User: How can a small helical binder grip a site where greasy phenylalanine and leucine side chains sit on loops among charged arginines and aspartates? The target is a YokE-like PH domain-containing protein from the Bacillus cereus group.

Target: MQVNLETIKQNLDSGDEVLANIRCSLEVYIFRNTMRPGMLVATQNKLIFCADSFLGDDFTEIYEYKNISDIALKKGIINKYISIKHKEDAVRFTHLINANAEDFIATVNSKISK

Starting 68-residue minibinder: HRIEFDPNMSFDGFRAYMKQLLEEDDTDKALESIDKYFAGKDLNDPEYMFGKLAAQQAVYDKIERLLQ

Structure prediction before any mutation:
Amino acid sequence: MQVNLETIKQNLDSGDEVLANIRCSLEVYIFRNTMRPGMLVATQNKLIFCADSFLGDDFTEIYEYKNISDIALKKGIINKYISIKHKEDAVRFTHLINANAEDFIATVNSKISK
Amino acid sequence: HRIEFDPNMSFDGFRAYMKQLLEEDDTDKALESIDKYFAGKDLNDPEYMFGKLAAQQAVYDKIERLLQ
């Protein structure tokens, strides 16, 4: 099942709010060909990746703004991707469907800089 | 009861077929069925592209659990 933004809104912590979202694929464990389609969501309090479910399993990754030192839109071989530096690791999000990835990044930068 | 593979079945039907295969631990046939199902689909459509990636990842997750 593709991620539903309304479900994400319903499961947020009290007082939290979605500011921006973008459909993409999380690129983790490249040597294992792990590509998780889903939605990257910027909230008032954190960055969340919610994976699409195929058999009802849930996969969610949370990146608290205090642990993100950089976010950038970078040029890959074929397509642009979003890169974040979370703690000391680079995390990549590919297959960006929203044409306005720069606005998404600006939203996240406003939270990191504070 | 028993779901048979049809490359023209709906995605929800394909999901149910894949669930049946993975419950039987038949991961080789699951990977083969993904290739067959999506061979005739337009992967420029994000719905099909993301559907294929999600199906593949579900099989890889199952394989990892079986290897533990």

Reply: It has to cover the nonpolar groups while leaving the charges with partners or water. Binder helix 1 meets the target loop bearing Phe54 and Leu55, and helix 3 crosses the target strand bearing Arg36 and Pro37. All structures and binding changes here are computed, reflecting a model's assessment of each variant's interface rather than measurements.

User: The start is our template until a variant outranks it. In helix 3, Glu47 grazes target Gln2 and Gln57 rests against target Arg36. What do E47D and Q57S do to binding?

Reply: Predicted binding is essentially unchanged, so the template stays. Asp47 hydrogen-bonds to target Gln2, and Ser57 to the backbone of target Met35. These bonds may merely replace ones made with water.

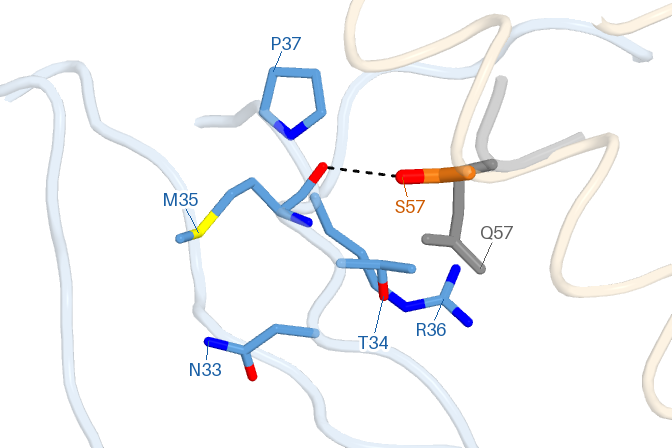
Q57S near target Met35 and Arg36, with the old side chain gray, the new one orange and target residues blue. Only one of the repeated predictions is pictured each time, with dashes for its possible hydrogen bonds; the text counts only contacts that most of the models share.

User: In the same helix, Met49 touches target His95, while Gln56 has no lasting contact. Do M49L and Q56L bring stronger binding?

Reply: No, predicted binding weakens. Neither leucine holds a target contact, although binder Arg15 now reaches target Met1. Branched leucine may fit position 49 less well than flexible methionine, but Q56L could also contribute.

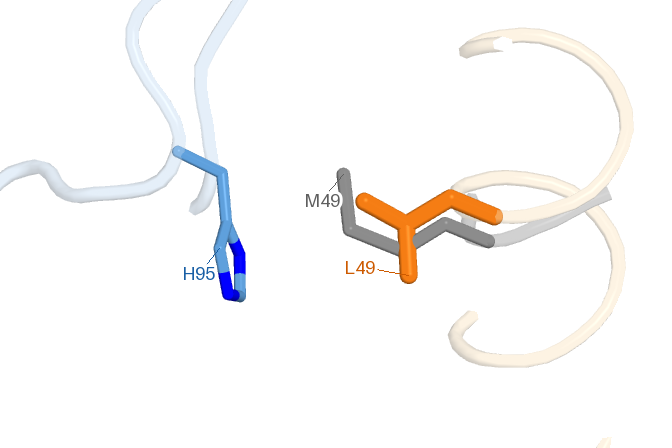
M49L beside target His95.

User: Is Q57S alone, replacing the glutamine against target Arg36, good or bad for binding?

Reply: Neither, in the prediction. Ser57 again bonds to the backbone of target Met35, apparently an even trade for glutamine's packing.

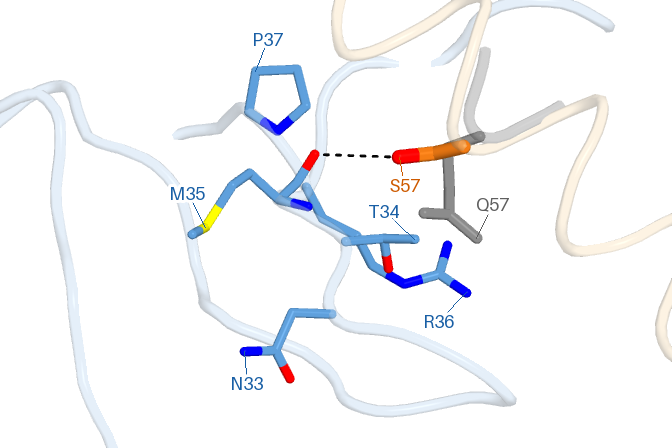
Q57S with target residues Asn33 through Pro37.

User: Lys19 in helix 1 lies against target Leu55, and Glu47 brushes target Gln2. How would you classify K19M with E47T?

Reply: Strongly affinity-reducing, as modelled. The binder has no reliable placement, so contacts cannot explain the loss or assign it to either mutation.

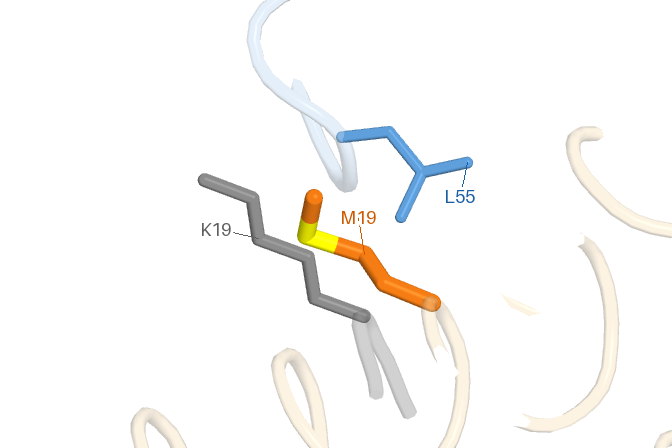
K19M beside target Leu55.

User: D26N changes a loop residue with no steady target contact, and M49I changes the methionine on target His95. Is the association less stable?

Reply: Yes, it is predicted to be less stable. Asn26 still has no target partner, and Ile49 only skims target Ile97. A branched side chain again seems a poor fit at 49, though neither round isolates it.

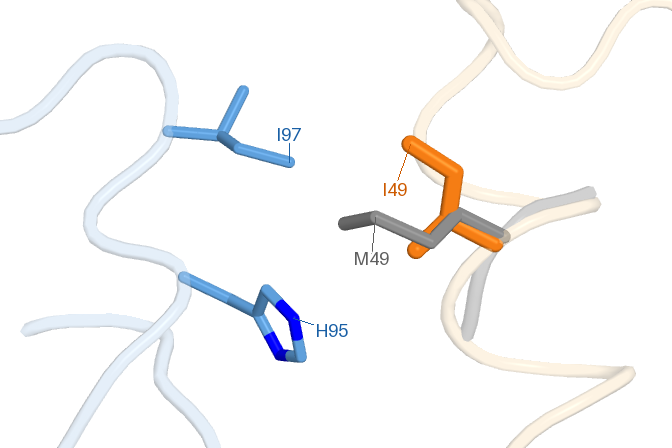
M49I near target His95 and Ile97.

User: Met18 in helix 1 presses on target Phe54. How would you characterise M18I?

Reply: Favourable: predicted binding improves, and this variant becomes the template. Ile18 touches the same ring, so the gain probably comes from fit, with stiffer isoleucine giving up less freedom on binding.

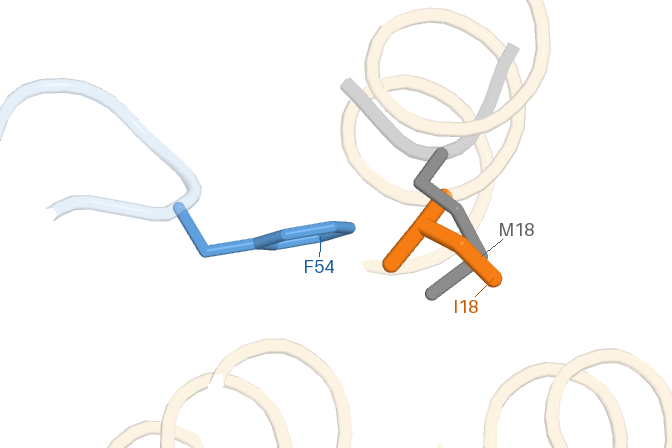
M18I beside target Phe54.

User: Also in helix 1, Arg15 lies against target Phe54 and hydrogen-bonds to its backbone, while Leu22 just reaches target Leu55. What follows from R15I with L22K?

Reply: Predicted binding becomes much weaker, with no dependable bound arrangement. Isoleucine's side chain cannot donate that hydrogen bond, and lysine may disturb nonpolar packing. Either could be responsible.

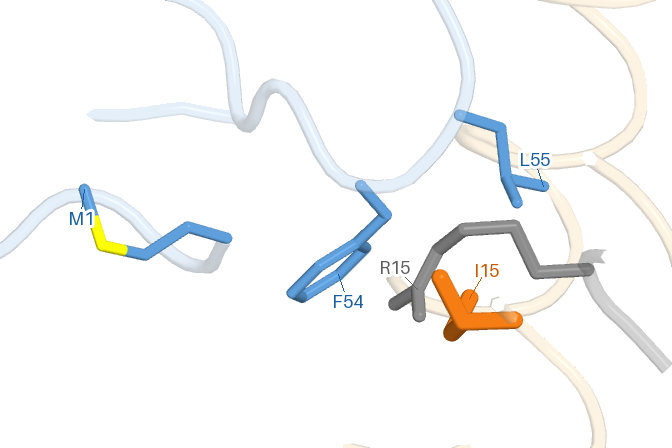
R15I near target Met1, Phe54 and Leu55.

User: Toward opposite ends of helix 3, Pro46 touches target Ile97 and Glu64 touches target Ile30. Do P46V and E64D give stronger binding than the template's?

Reply: Yes, stronger binding is predicted, and both join the template. Val46 stays on target Ile97, Asp64 forms a salt bridge with target Arg32, and Gln57 gains target Val28. Meanwhile Leu53 leaves target Met35, and Tyr60 and Ile63 leave target Phe31. Valine's fit or the new charge pair may outweigh those losses.

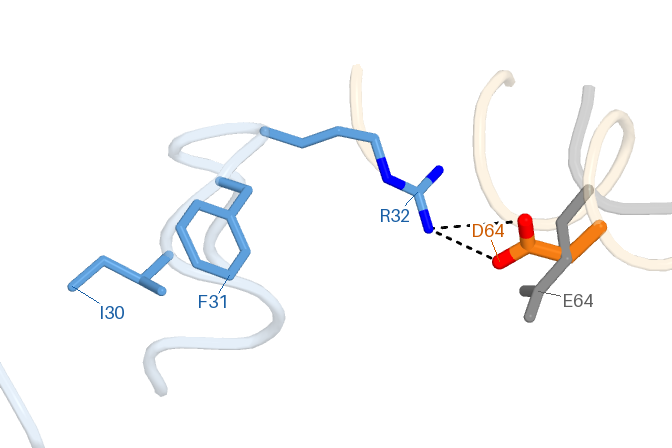
E64D near target Ile30, Phe31 and Arg32.

User: Glu47 now hydrogen-bonds to target Gln2, and Leu53 sits on target Pro37. Good or bad: E47L with L53S?

Reply: Very bad for predicted binding, and no trustworthy complex emerges. Leucine cannot keep the hydrogen bond and serine offers the proline little nonpolar cover, so both mutations may contribute.

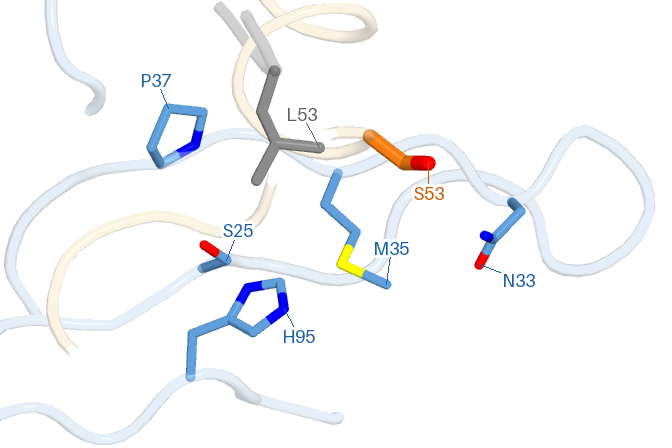
L53S overlaid on the template's pose, near target Met35, Pro37 and His95.

User: Asp12 in helix 1 has no steady target partner, while Val46 touches target Ile97. Is D12E with V46E affinity-enhancing, affinity-reducing or neutral?

Reply: Affinity-reducing, by prediction. Glu46 still touches target Ile97, but binder Phe14 loses target Phe54 and Arg15 loses its backbone bond there. Charge beside a greasy isoleucine is plausibly costly, though D12E lies nearer the lost contacts.

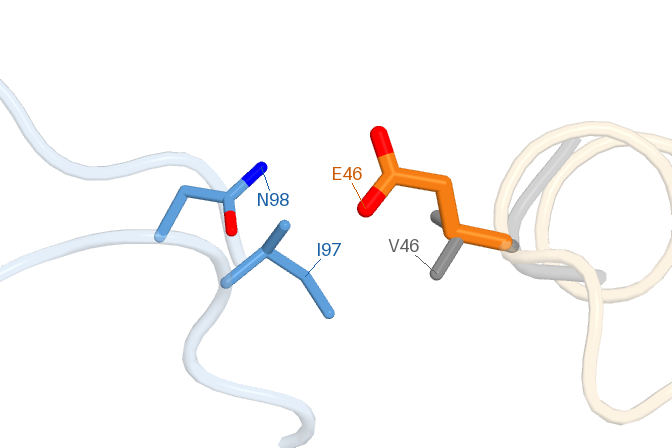
V46E near target Ile97 and Asn98.

User: Binder Phe11 and Arg15 both engage target Phe54. Do F11I and R15F destabilise the association?

Reply: Yes, the modelled association is far less stable, and its geometry is uncertain. Both rounds replacing Arg15 fare very poorly, suggesting that its hydrogen bond matters, although each carries a second mutation.

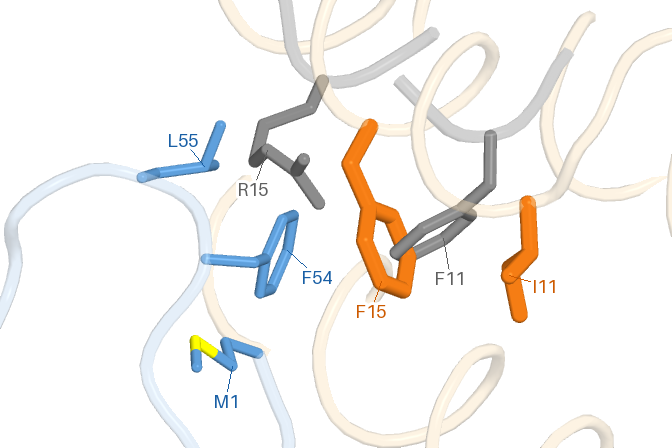
R15F and F11I near target Met1, Phe54 and Leu55.

User: With Phe11 on target Phe54 and Asp64 paired with target Arg32, what is the effect of F11L and D64Y?

Reply: Unfavourable: predicted binding suffers. Leu11 hardly reaches target Phe54. Tyr64 trades the salt bridge for target Ile30 and Phe31, and binder Tyr60 and Ile63 return to that phenylalanine. Binder Lys19, Met49 and Gln57 lose target Leu55, His95 and Val28, respectively. The new packing seemingly cannot repay these losses.

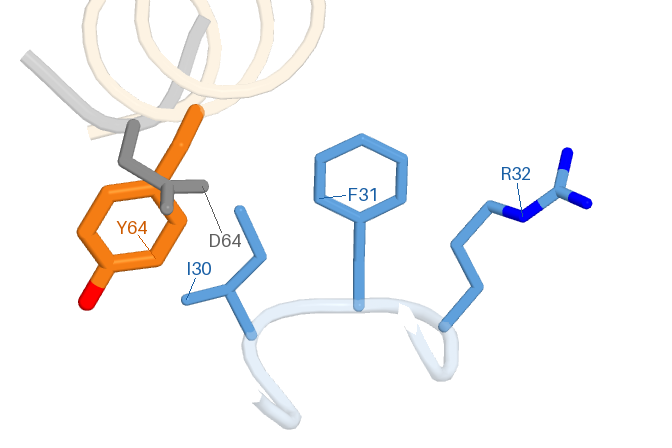
D64Y beside target Ile30, Phe31 and Arg32.

User: Ile18 touches target Phe54, while Gln57 contacts target Val28 and Arg36 and hydrogen-bonds to target Thr34. What consequence do I18M and Q57S have?

Reply: Computed binding becomes weaker. Met18 keeps target Phe54, binder Ala54 gains it, and Ser57 bonds to the backbone of target Met35. The earlier single mutations point to losing isoleucine as the likelier cause, though Gln57 now has more to lose.

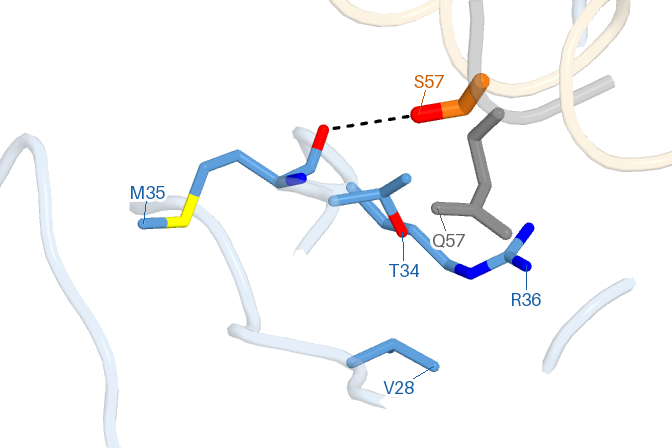
Q57S near target Val28, Thr34, Met35 and Arg36.

User: Binder Ala54 sits against target Pro37, and Asp64 pairs with target Arg32. Do A54F and D64Y strengthen binding?

Reply: No, predicted binding weakens sharply, and the binder cannot be placed with confidence. A bulky ring midway along helix 3 may prevent close approach, though Tyr64 may share the blame.

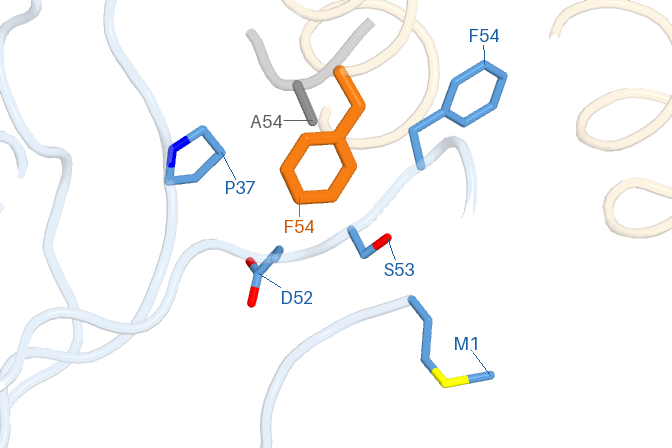
A54F near target Pro37, Asp52 and Phe54.

User: Binder Ala55 touches target Phe54, and Gln57 meets target Val28, Thr34 and Arg36. Is A55F with Q57S good or bad?

Reply: Very bad, as predicted. Phe55 touches target Phe54, but binder Phe14 loses that ring. Ser57 only grazes target Met35 and Arg36, while Leu53 regains the methionine. The added ring probably crowds the pocket, since Q57S alone is neutral in the starting design.

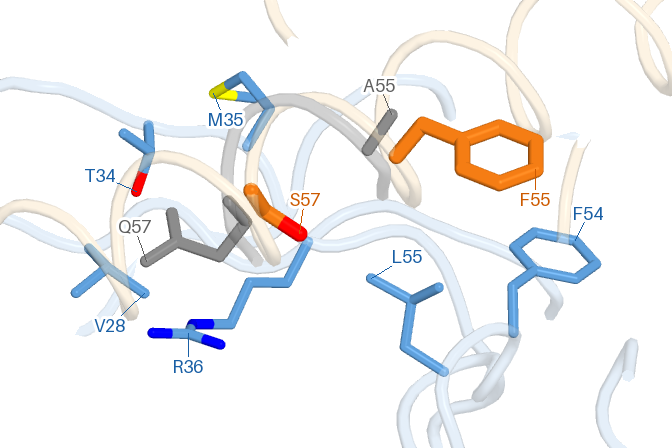
Q57S and A55F near target Met35, Arg36, Phe54 and Leu55.

User: Ala58 in helix 3 faces target Phe54 and Leu55, and Asp64 bridges to target Arg32. How do you classify A58V with D64A?

Reply: Affinity-enhancing in the prediction, and both enter the template. Val58 keeps the same partners, perhaps filling the space more fully. Ala64, Ile63 and Tyr60 gather on target Phe31, and Tyr60 hydrogen-bonds to target Arg32. Together these apparently outweigh losing the salt bridge and the packing of binder Met49, Ala54 and Gln57 on target His95, Pro37 and Val28, respectively.

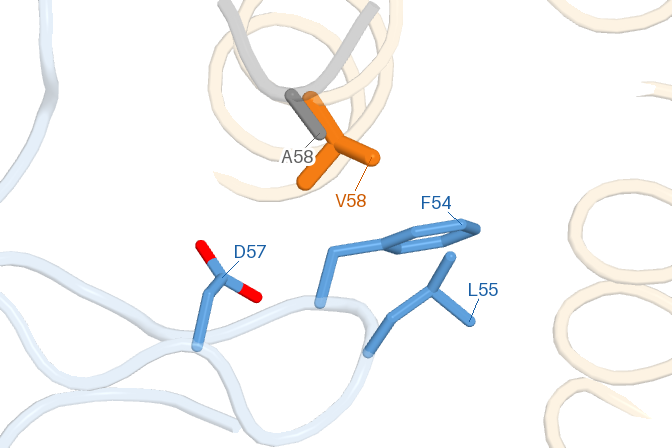
A58V near target Phe54, Leu55 and Asp57.

User: Binder Ala54 now lightly touches target Pro37, Asp52 and Phe54, while Gln57 bonds to target Thr34 and rests on target Arg36. Do A54G and Q57R make the association less stable?

Reply: Yes, much less stable, as modelled. Gly54 skims target Pro37 and Phe54. Arg57 forms a salt bridge with target Asp57 but lies against positively charged target Arg36. Leu53 gains target Met35, and Leu67 loses target Phe31. Charge repulsion and glycine's tendency to loosen helices are both plausible causes.

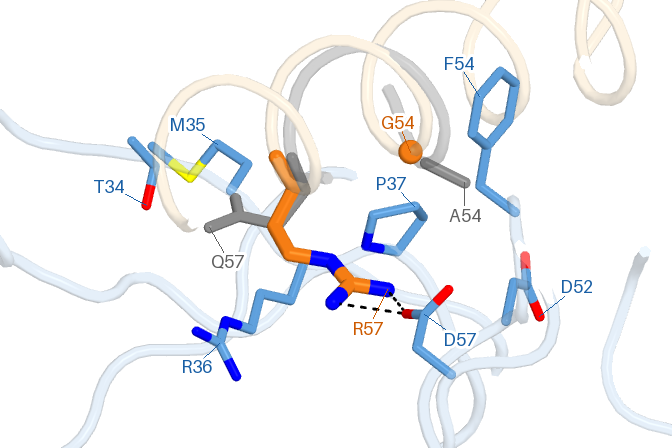
Q57R and A54G near target Arg36, Pro37, Phe54 and Asp57.

User: Which design ranks highest?

Reply: The one carrying M18I, P46V, A58V and E64A relative to the start, with far better predicted binding and a confidently modelled interface.

Its sequence: HRIEFDPNMSFDGFRAYIKQLLEEDDTDKALESIDKYFAGKDLNDVEYMFGKLAAQQVVYDKIARLLQ

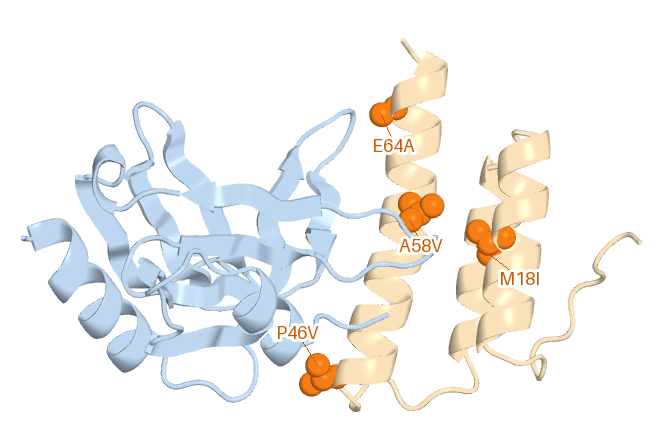
The final complex, with the target pale blue, the binder pale orange and side chains differing from the start as orange spheres.

User: What does this target want from a binder?

Reply: The predictions favour a snug nonpolar pocket for target Phe54, built from the binder's aromatic Phe11 and Phe14, branched Ile18 and Val58, and small Ala55. Beside it, Arg15 bonds to the target backbone and Lys19 covers target Leu55.

Along helix 3, they favour nonpolar Val46 on target Ile97, Leu53 on target Pro37, and the Phe50 ring across target Arg23, Cys24, Pro37, His95 and Ile97. Neutral Gln57 and acidic Asp61 suit target Arg36, while Tyr60, Ile63, Ala64 and Leu67 cover target Phe31.

They disfavour bulk at binder positions 54 and 55, glycine at 54, positive charge at 57, negative charge at 46, branching at 49, and replacing Arg15 or Leu53. Those cautions rest on paired mutations, so each remains an inference.